Changing an antibody Fv against a DUF4258 domain-containing protein

The target was a DUF4258 domain-containing protein, or possibly a single domain of it, and the binder was an antibody Fv made of VH and VL chains.

Target sequence: MVAMKFKCTQYFQAVRTRPDRAMIEDDWILRTLQSPDHEVIQADGRIRRWKRIEEREGRYLRVILLPDGETVHNAFFDRRFKL

Starting design: VH: QVQLQQSDAELVKPGASVKISCKASGYTLMVNVIHWVKQKPEQGLEWIGYINRNTGKTKYNEKFKGKATLTADKSSSTAYMQLNSLTSEDSAVYFCKMKFGAYWGQGTTLTVSS VL: DIVMTQSQKFMSTSLGNRVSVTCKASQNINERLAWFQQKPGQSPKTLIYSADLRHSGVPDRFTGSGSGTDFTLTINNVQSEDLAEYFCQQDYGNSYTFGGGTKLEIK

Predicted complex (target, then binder):
């Protein structure tokens, strides 16, 4: 079921049921927001944050926030991200 | 590490305005939405609003619309809160903070005295 | 606005004891609640976010629980450094309101 721990867009709710997204834990998303390894601010004010998720073999989770800095728009494992 | 450094304590007269600053240091490119909080002794904490320092977008607690104005200087990593038409009810400690993370600024004490 | 009520203004306990600080929301806020610790003369610090997740570096003797309207911060094996005021805050509504605070004293 959709976790109720954070604000999210309708797009996020729709895409999280996809096979490649359904296994992403809310705790991993929140961990990425709370203590990111890397962050980039987009020109439109959206915020990208990355965190290495040890539970998934150290893969990097990318989380995208709206300009309010708290609404989750997207989350997925970013296979090409490298620090 | 991220640190939020706020401007010094202010002593002002009723009817005046004051501008409190909040400057981020450390990972300054972690430009985040900055929230502002008011703390009065014995009356607790009140959320004032936030500003996105990159775009200038704001959201306010309705109770503080007209009282507080949030701005930012993109070039200096500094957010500001201006408080207008000051009364004794505005005497408090004001904090800036990030939404996520553990860090709050050190607080700025405002005293409004006749 | 969503009213956050911490019914105990003051609590007193002894070292090693277990204490529970409660916070009640006037309406459902899902799990969108944070707990903050403010030691005398200091700024608040985040302990718990999203009801039950500890911020990095927070001792595991601090635990959060609850969902909907009733929330609890539990401090196990209370230590002298836990002398502080504890606040809850919700971020579900349009304004992010705080509880009135609970001051913990150590006998």
């Amino acid at each position: 079921m959709v976790a109720m721990k954070f604000k999210c867009t309708q797009y996020f709710q729709a895409v999280r049921t996809r096979p490649d997204r359904a296994m992403i834990e809310d705790d991993w998303i929140l961990r990425t927001l709370q203590s990111p390894d890397h962050e980039v601010i987009q020109a439109d004010g959206r915020i990208r944050r990355w965190k290495r998720i040890e539970e998934r073999e150290g893969r990097y989770l990318r989380v995208i926030l709206l300009p309010d800095g708290e609404t989750v728009h997207n989350a997925f494992f970013d296979r090409r991200f490298k620090l | 590490q991220v640190q939020l450094q706020q401007s010094d304590a202010e002593l002002v007269k009723p009817g005046a305005s004051v501008k409190i600053s909040c400057k981020a240091s450390g990972y300054t490119l972690m430009v985040n939405v900055i929230h502002w909080v008011k703390q009065k002794p014995e009356q607790g904490l009140e959320w004032i609003g936030y500003i996105n320092r990159n775009t200038g977008k704001t959201k306010y607690n309705e109770k503080f619309k007209g009282k507080a104005t949030l701005t930012a200087d993109k070039s200096s990593s500094t957010a500001y809160m201006q408080l207008n038409s000051l009364t004794s009810e505005d005497s408090a400690v004001y904090f800036c903070k990030m939404k996520f993370g553990a860090y709050w600024g050190q607080g700025t004490t405002l005293t409004v005295s006749s | 606005d969503i009213v956050m009520t911490q019914s105990q203004k003051f609590m007193s306990t002894s070292l090693g004891n277990r204490v529970s600080v409660t916070c009640k929301a006037s309406q459902n806020i899902n799990e969108r609640l944070a707990w903050f610790q403010q030691k005398p003369g200091q700024s608040p610090k985040t302990l718990i976010y999203s009801a039950d997740l500890r911020h990095s570096g927070v001792p595991d003797r601090f635990t959060g629980s609850g969902s909907g309207t009733d929330f609890t911060l539990t401090i196990n094996n209370v230590q002298s450094e836990d002398l502080a005021e504890y606040f809850c805050q919700q971020d579900y509504g349009n304004s992010y309101t705080f509880g009135g605070g609970t001051k913990l004293e150590i006998k």

The site included a stretch near the target's N terminus (Val2 to Lys7), a helical face (Asp27 to Gln34), strand residues between Glu39 and Arg49, and a loop from Pro67 to Glu70. Numbering runs sequentially along each chain. Binder residues always carry VH or VL, and all others are the target's.

Every structure and effect on binding described here came from computer prediction, not laboratory measurement. Each mutant was built on and compared with the working design, the best one up to that point.

The first mutant changed VH Lys99 to Phe, VL Tyr49 to Arg and VL Tyr96 to Asn. The lysine had formed a salt bridge with Glu70, VL Tyr49 had rested against Leu30 and Gln34, and VL Tyr96 had hydrogen-bonded to Lys7 and Glu70. Judged against the working design, the predicted hold was looser. The salt bridge, those hydrogen bonds and the Leu30 contact disappeared. Leaving the acidic Glu70 without these partners probably contributed.

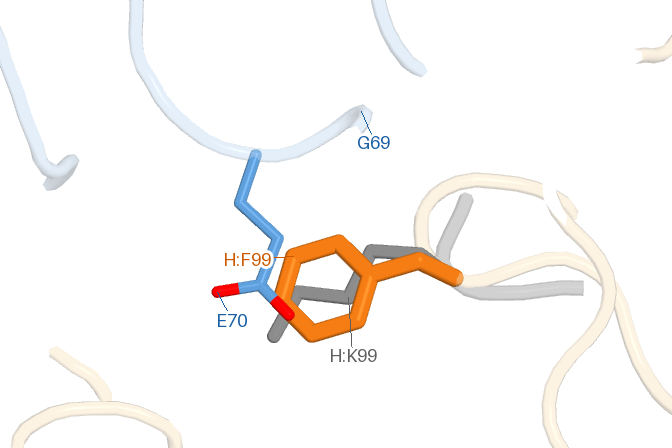
VH Lys99 to Phe near Gly69 and Glu70, with the old side chain gray, the new one orange and target residues blue. The close-ups each come from a single predicted structure, whose polar contacts are dashed; the description keeps to bonds found in a majority of the models.

Next came VL Leu53 to Phe and VL Asp91 to Phe. The leucine had lain against Asp27 and Leu30, while the aspartate grazed Lys7. This mutant ranked far lower for predicted binding. The model could not place it reliably, so no contacts were available to explain the drop.

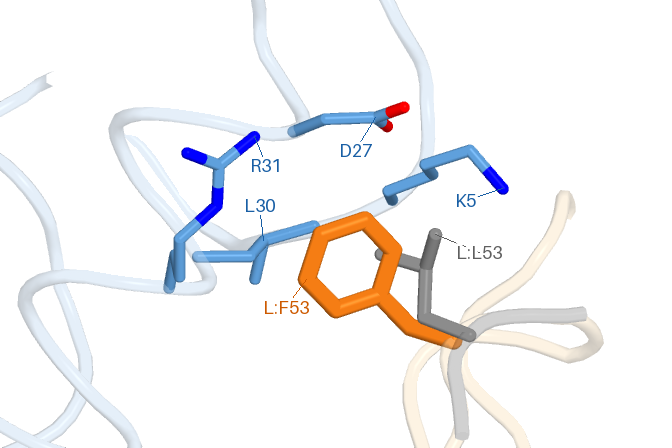
VL Leu53 to Phe, overlaid on the earlier pose near Asp27, Leu30 and Arg31.

Another mutant combined VH Leu29 to Asn, VH Tyr50 to Glu and VH Asn54 to His. The old residues had, respectively, brushed Glu39, leaned on Asp68 and touched Ile41. With these changes, predicted binding was weakened. The histidine added a hydrogen bond to the Ala43 backbone, but the glutamate hardly reached Asp68, and VH Val33 lost Asp68 and Gly69. An acid may have been a poor neighbor for this acidic loop.

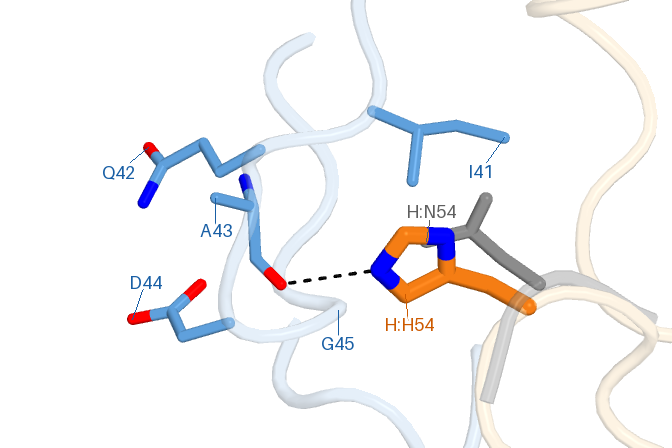
VH Asn54 to His near Ile41 and Ala43.

VL Arg32 to Tyr was paired with VL Tyr49 to Leu. The arginine had run along Lys5, Phe6 and Lys7, close to the last one's positive charge, and the tyrosine had covered Leu30 and Gln34. Modeling suggested a large loss of affinity. The new tyrosine hydrogen-bonded to the Phe6 backbone, but VL Glu31 lost its backbone bond with Met4, and the leucine scarcely reached Gln34. Relieving a possible charge repulsion apparently could not offset these losses.

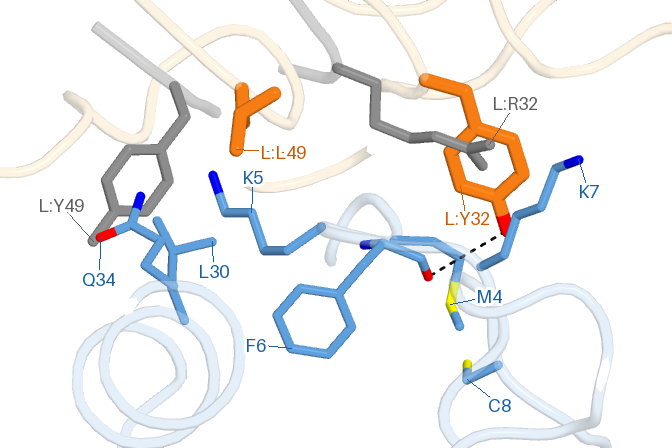
VL Arg32 to Tyr and VL Tyr49 to Leu, with Lys5, Phe6, Lys7, Leu30 and Gln34.

The binder was then altered by VH Asn52 to Phe and VL His55 to Val, whose original residues had hydrogen-bonded to the Pro67 backbone and to Gln34, respectively. Its predicted grip was greatly loosened. The phenylalanine lay against Pro67, while the valine made no lasting contact. Neither side chain can form a conventional hydrogen bond, and losing both links together may have been costly.

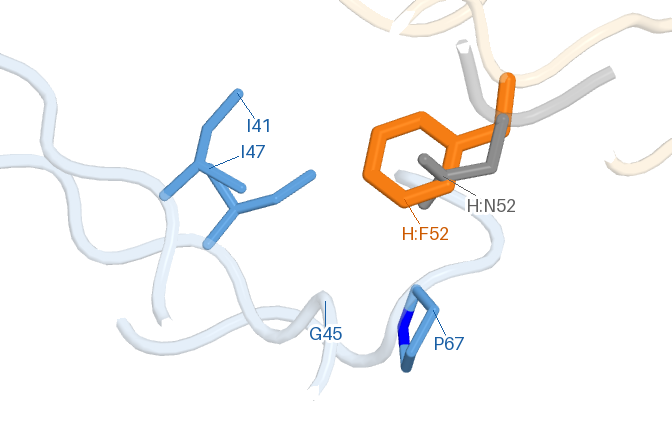
VH Asn52 to Phe near Ile41 and Pro67.

VH Asn52 to Tyr, VL Asn30 to Asp and VL Arg32 to Trp replaced residues that had contacted Pro67, Met4 and the Lys5 to Lys7 stretch, respectively. Their predicted effect was to weaken binding sharply. No dependable binding pose emerged. Crowding by the large rings was plausible but unproven.

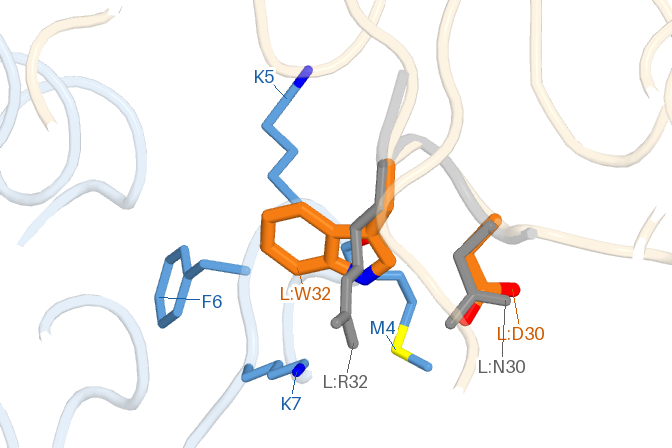
VL Arg32 to Trp and VL Asn30 to Asp, overlaid on the earlier pose beside Met4 to Lys7.

VL Glu31 to Tyr came with VL Arg32 to Lys. The glutamate had made a backbone hydrogen bond with Met4 and a salt bridge with Lys5, and the arginine had followed Lys5 to Lys7. Against the working design, the computed hold was far looser. The pose was uncertain, leaving the cause open, although keeping a positive charge at VL 32 had not been enough.

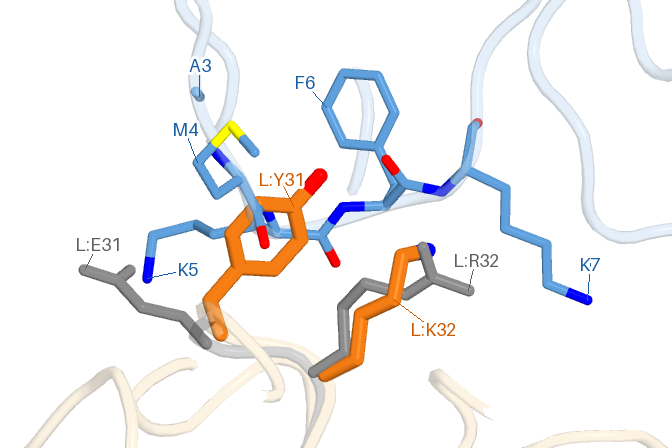
VL Glu31 to Tyr and VL Arg32 to Lys, overlaid on the earlier pose beside Met4 to Lys7.

The next changes were VH Met30 to Asn, VL Tyr49 to Arg and VL Tyr96 to Gly. The methionine had only skimmed Glu39, whereas the tyrosines had engaged the helix and the Lys7 and Glu70 pair. The mutant ranked much lower for computed binding and had no trustworthy pose. Glycine offers no side chain to Glu70, which may have been part of the cost.

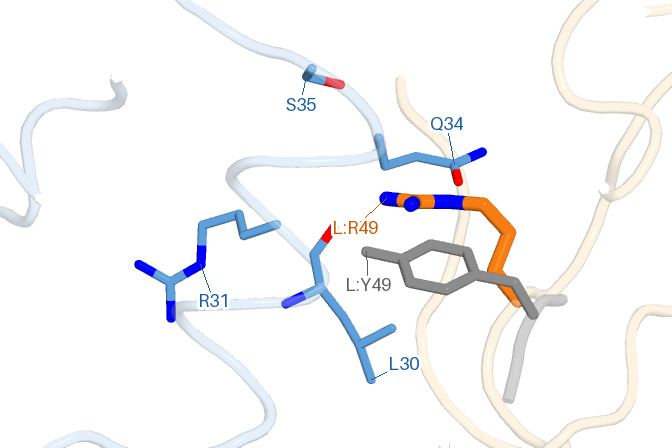
VL Tyr49 to Arg, overlaid on the earlier pose near Leu30 and Gln34.

VL Asn30 to Phe was tried with VL Ser50 to Asp. The asparagine had touched Met4, and the serine had nestled against Lys5, hydrogen-bonding to its backbone. When both were introduced, predicted binding was severely weakened. No position on the target was credible. An aspartate near a lysine might seem attractive, but it could have disturbed the serine's close fit.

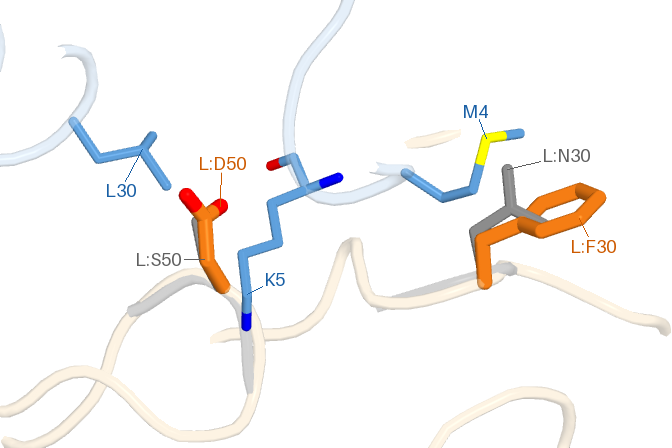
VL Ser50 to Asp and VL Asn30 to Phe, overlaid on the earlier pose near Met4, Lys5 and Leu30.

VL Leu53 to Phe was then combined with VL Tyr96 to Arg. The leucine had met Asp27 and Leu30, and the tyrosine had hydrogen-bonded to Lys7 and Glu70. Modeling suggested that the binder gained affinity, and this became the working design. The phenylalanine extended the helix contact to Arg31 and Gln34, the arginine formed a salt bridge with Glu70, and VH Leu29 and VH Met30 reached Pro36. Broader coverage and charge pairing probably helped. In hindsight, the earlier drop with this phenylalanine pointed toward its companion, VL Asp91 to Phe.

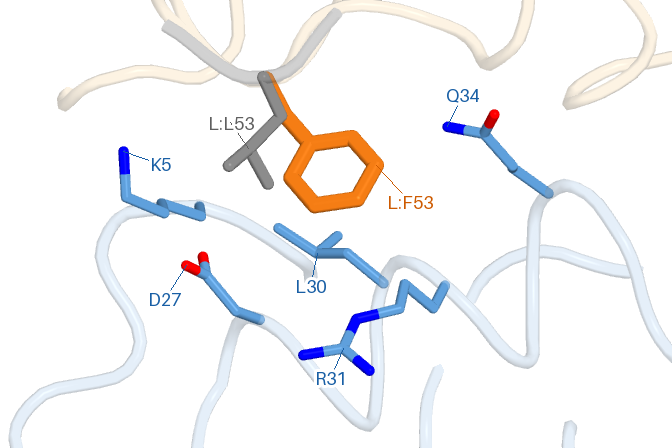
VL Leu53 to Phe with Asp27, Leu30, Arg31 and Gln34.

That design was altered by VH Val31 to Gly, VH Asn52 to Pro and VL Glu31 to Met. The valine had lacked a consistent contact, the asparagine had bonded to the Pro67 backbone, and the glutamate had held Met4 and Lys5. The predicted grip tightened, and all three changes were carried forward. The glycine's backbone hydrogen-bonded to Glu39, the proline settled against Asp68, and VH His35 bonded to Glu70. The methionine gave up the Lys5 salt bridge but kept the Met4 backbone bond. Removing the valine side chain may have let its loop approach Glu39, though no change could be credited alone.

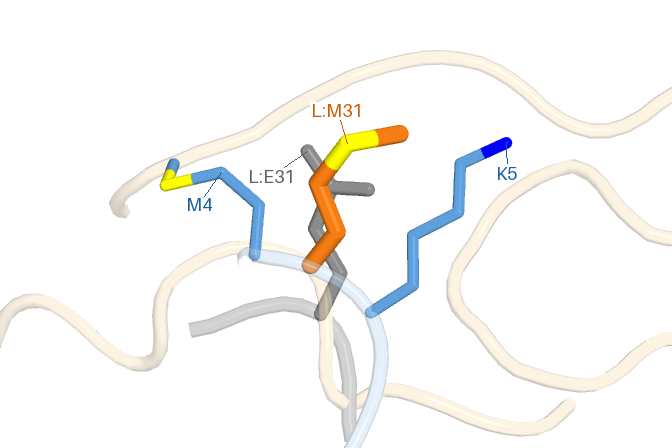
VL Glu31 to Met beside Met4 and Lys5.

VH Gly31 to Asp and VH Tyr50 to Arg followed. The glycine had bonded to Glu39, while the tyrosine now only brushed Asp68 and Glu70. The predicted effect was a large weakening of binding. The Glu39 bond vanished, as did one from VH Asn32 to Arg49, and the new arginine formed no salt bridge. Aspartate probably brought unwelcome bulk and negative charge close to Glu39.

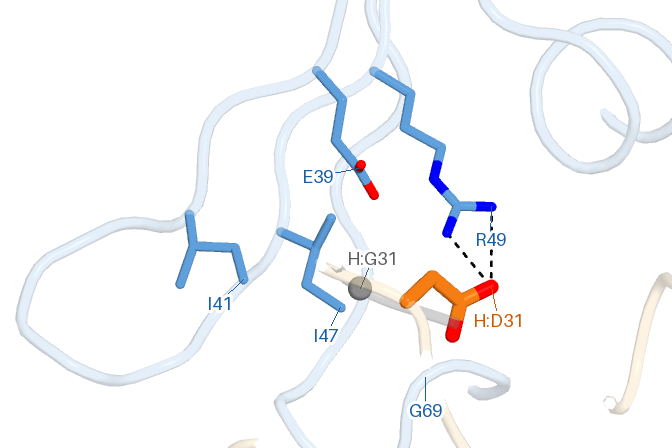
VH Gly31 to Asp near Glu39, Arg49 and Gly69.

VH Leu29 to Lys accompanied a reversal, VL Phe53 to Leu. The VH leucine had touched Pro36 and Glu39, and the phenylalanine had spanned Asp27, Leu30 and Arg31. Compared with the working design, the modeled hold was looser. The lysine contacted His38 instead, VH Gly31 lost its Glu39 bond, and the smaller VL residue no longer reached Arg31. Either change could have contributed.

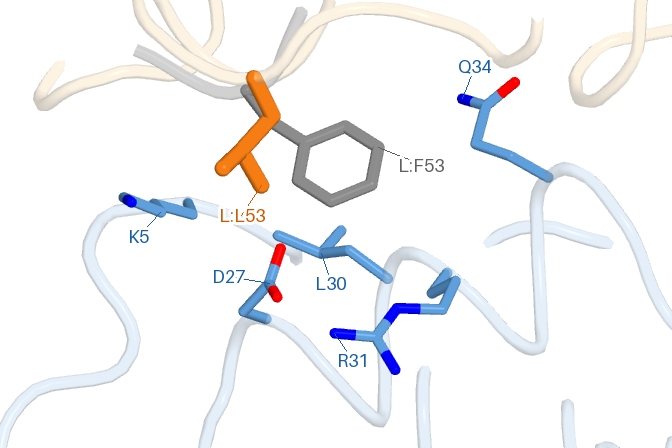
VL Phe53 to Leu with Asp27, Leu30 and Arg31.

VH Thr55 to Leu and VL Arg32 to Gln replaced a residue grazing Pro67 and one lying along Lys5 to Lys7. The mutant ranked about equally for predicted binding and was not adopted. The leucine reached Asp44 and Gly45, and the glutamine retained Phe6 and Lys7, while VH Pro52 lost Asp68. Gains and losses may have balanced, and a positive charge at VL 32 appeared dispensable.

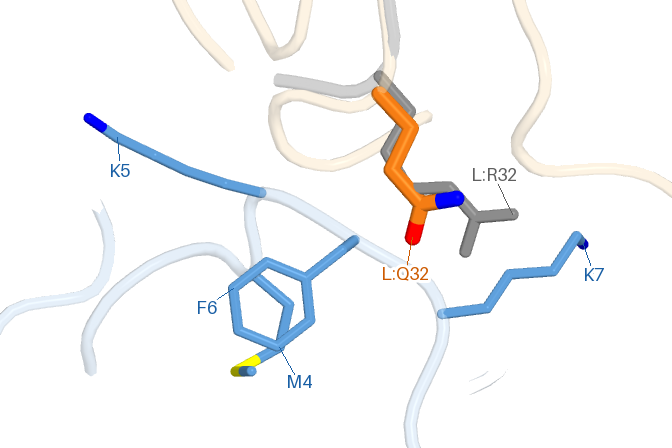
VL Arg32 to Gln beside Lys5, Phe6 and Lys7.

Then came VH Phe100 to His, VL Asp52 to Ser and VL Phe53 to Trp. VH Phe100 had pressed against Leu33 and Gln34, the aspartate had paired with Lys5 despite sitting near Asp27, and VL Phe53 had covered Asp27, Leu30 and Arg31. With these introduced, computed binding was greatly weakened. The model found no convincing arrangement, so the effects of altering the rings and removing the charge could not be separated.

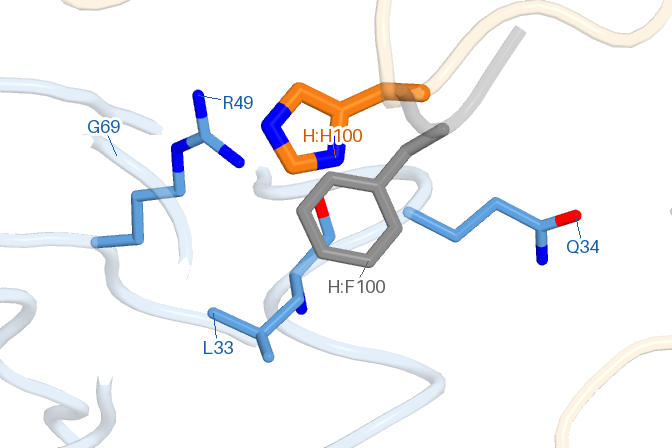
VH Phe100 to His, overlaid on the earlier pose near Leu33 and Gln34.

Another mutant carried VL Arg32 to Ser, VL Asp52 to Ser and VL Arg54 to Lys. The first two residues had held the Lys5 to Lys7 stretch, while the third had no regular partner. Modeling suggested a steep loss of affinity. Neither serine maintained contact, the lysine just brushed Gln34, and VL Met31 lost its Met4 backbone bond. Short, neutral side chains probably left the N-terminal stretch poorly supported.

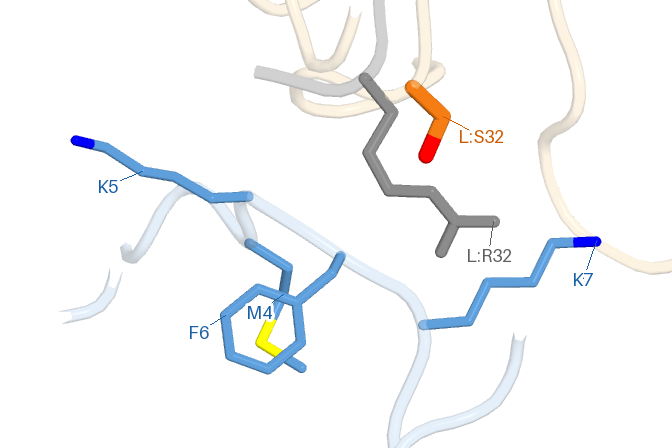
VL Arg32 to Ser beside Met4 to Lys7.

The binder was next altered by VH Val33 to Gln and VL Asn30 to Glu, at positions that had touched Gly69 and Met4, respectively. Its predicted grip tightened, making this the working design. The glutamine hydrogen-bonded to Glu70 and the Asp68 backbone, and VH Lys99 regained its Glu70 salt bridge, although VH His35 lost its bond there. The glutamate reached Ala3 and bonded to the Met4 backbone. Both longer polar side chains seemed able to reach partners their predecessors had missed.

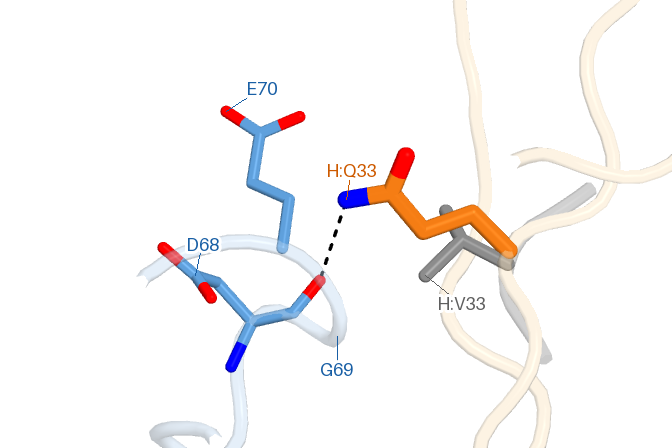
VH Val33 to Gln with Asp68, Gly69 and Glu70.

VH Asn54 to Arg was paired with VH Phe100 to Ile. The asparagine had by now been bonding to the Gly45 backbone, and the phenylalanine had lain against Leu33 and Gln34. The predicted effect was to weaken binding greatly. The arginine touched Ile41 without keeping that bond, and the isoleucine traded Leu33 for Arg49. A flat ring may have suited this helical surface better than a branched chain.

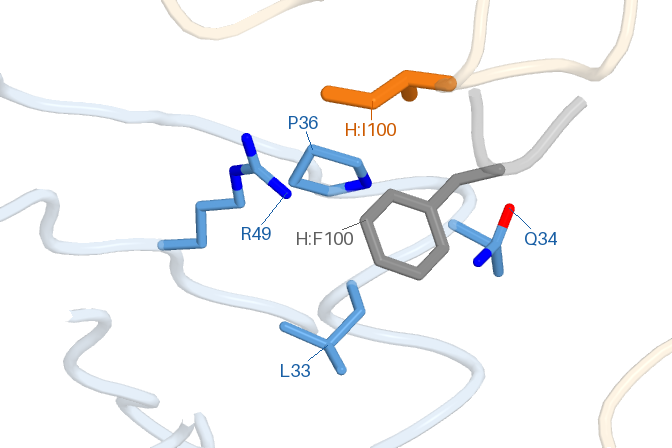
VH Phe100 to Ile near Leu33, Gln34 and Arg49, with the old binder overlaid on the new pose.

The best design overall carried VH Val31 to Gly, Val33 to Gln and Asn52 to Pro, together with VL Asn30 to Glu, Glu31 to Met, Leu53 to Phe and Tyr96 to Arg. It ranked far above the start for predicted binding, with a confidently modeled interface.

Final design: VH: QVQLQQSDAELVKPGASVKISCKASGYTLMGNQIHWVKQKPEQGLEWIGYIPRNTGKTKYNEKFKGKATLTADKSSSTAYMQLNSLTSEDSAVYFCKMKFGAYWGQGTTLTVSS VL: DIVMTQSQKFMSTSLGNRVSVTCKASQNIEMRLAWFQQKPGQSPKTLIYSADFRHSGVPDRFTGSGSGTDFTLTINNVQSEDLAEYFCQQDYGNSRTFGGGTKLEIK

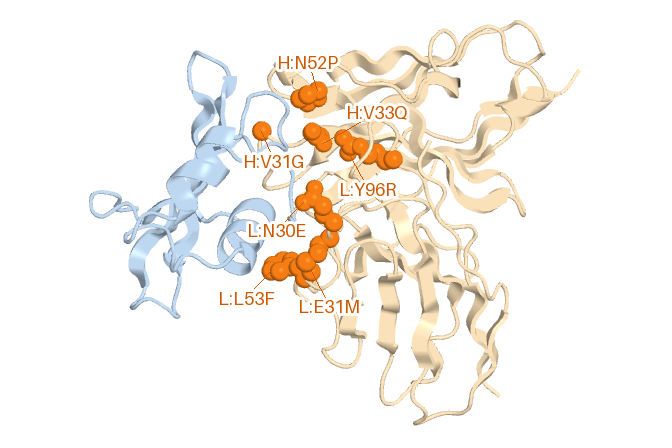
The whole final complex, with the target pale blue, the binder pale orange and side chains differing from the start as orange spheres.

Because changes always came in groups, the lessons for single positions remained inferences. At the acidic loop, the predictions favored positive charges at VH 99 and VL 96 for Glu70, a hydrogen-bonding glutamine at VH 33 and a compact proline at VH 52. Along the strands, they favored glycine at VH 31 by Glu39, and asparagines at VH 32 and VH 54 for Arg49 and Gly45. On the helix, they favored aromatic rings: phenylalanine at VL 53 and VH 100, and tyrosine at VL 49. At the N-terminal stretch, they favored backbone-directed hydrogen bonds from VL Glu30, VL Met31 and VL Ser50, an acid at VL 52 for Lys5, and arginine or glutamine at VL 32.

The predictions disfavored mutants with large rings at VH 52, VL 30 to 32 or VL 91, with charged residues at VH 31 or VH 50, or with small side chains that left Glu70 or the N-terminal stretch unsupported.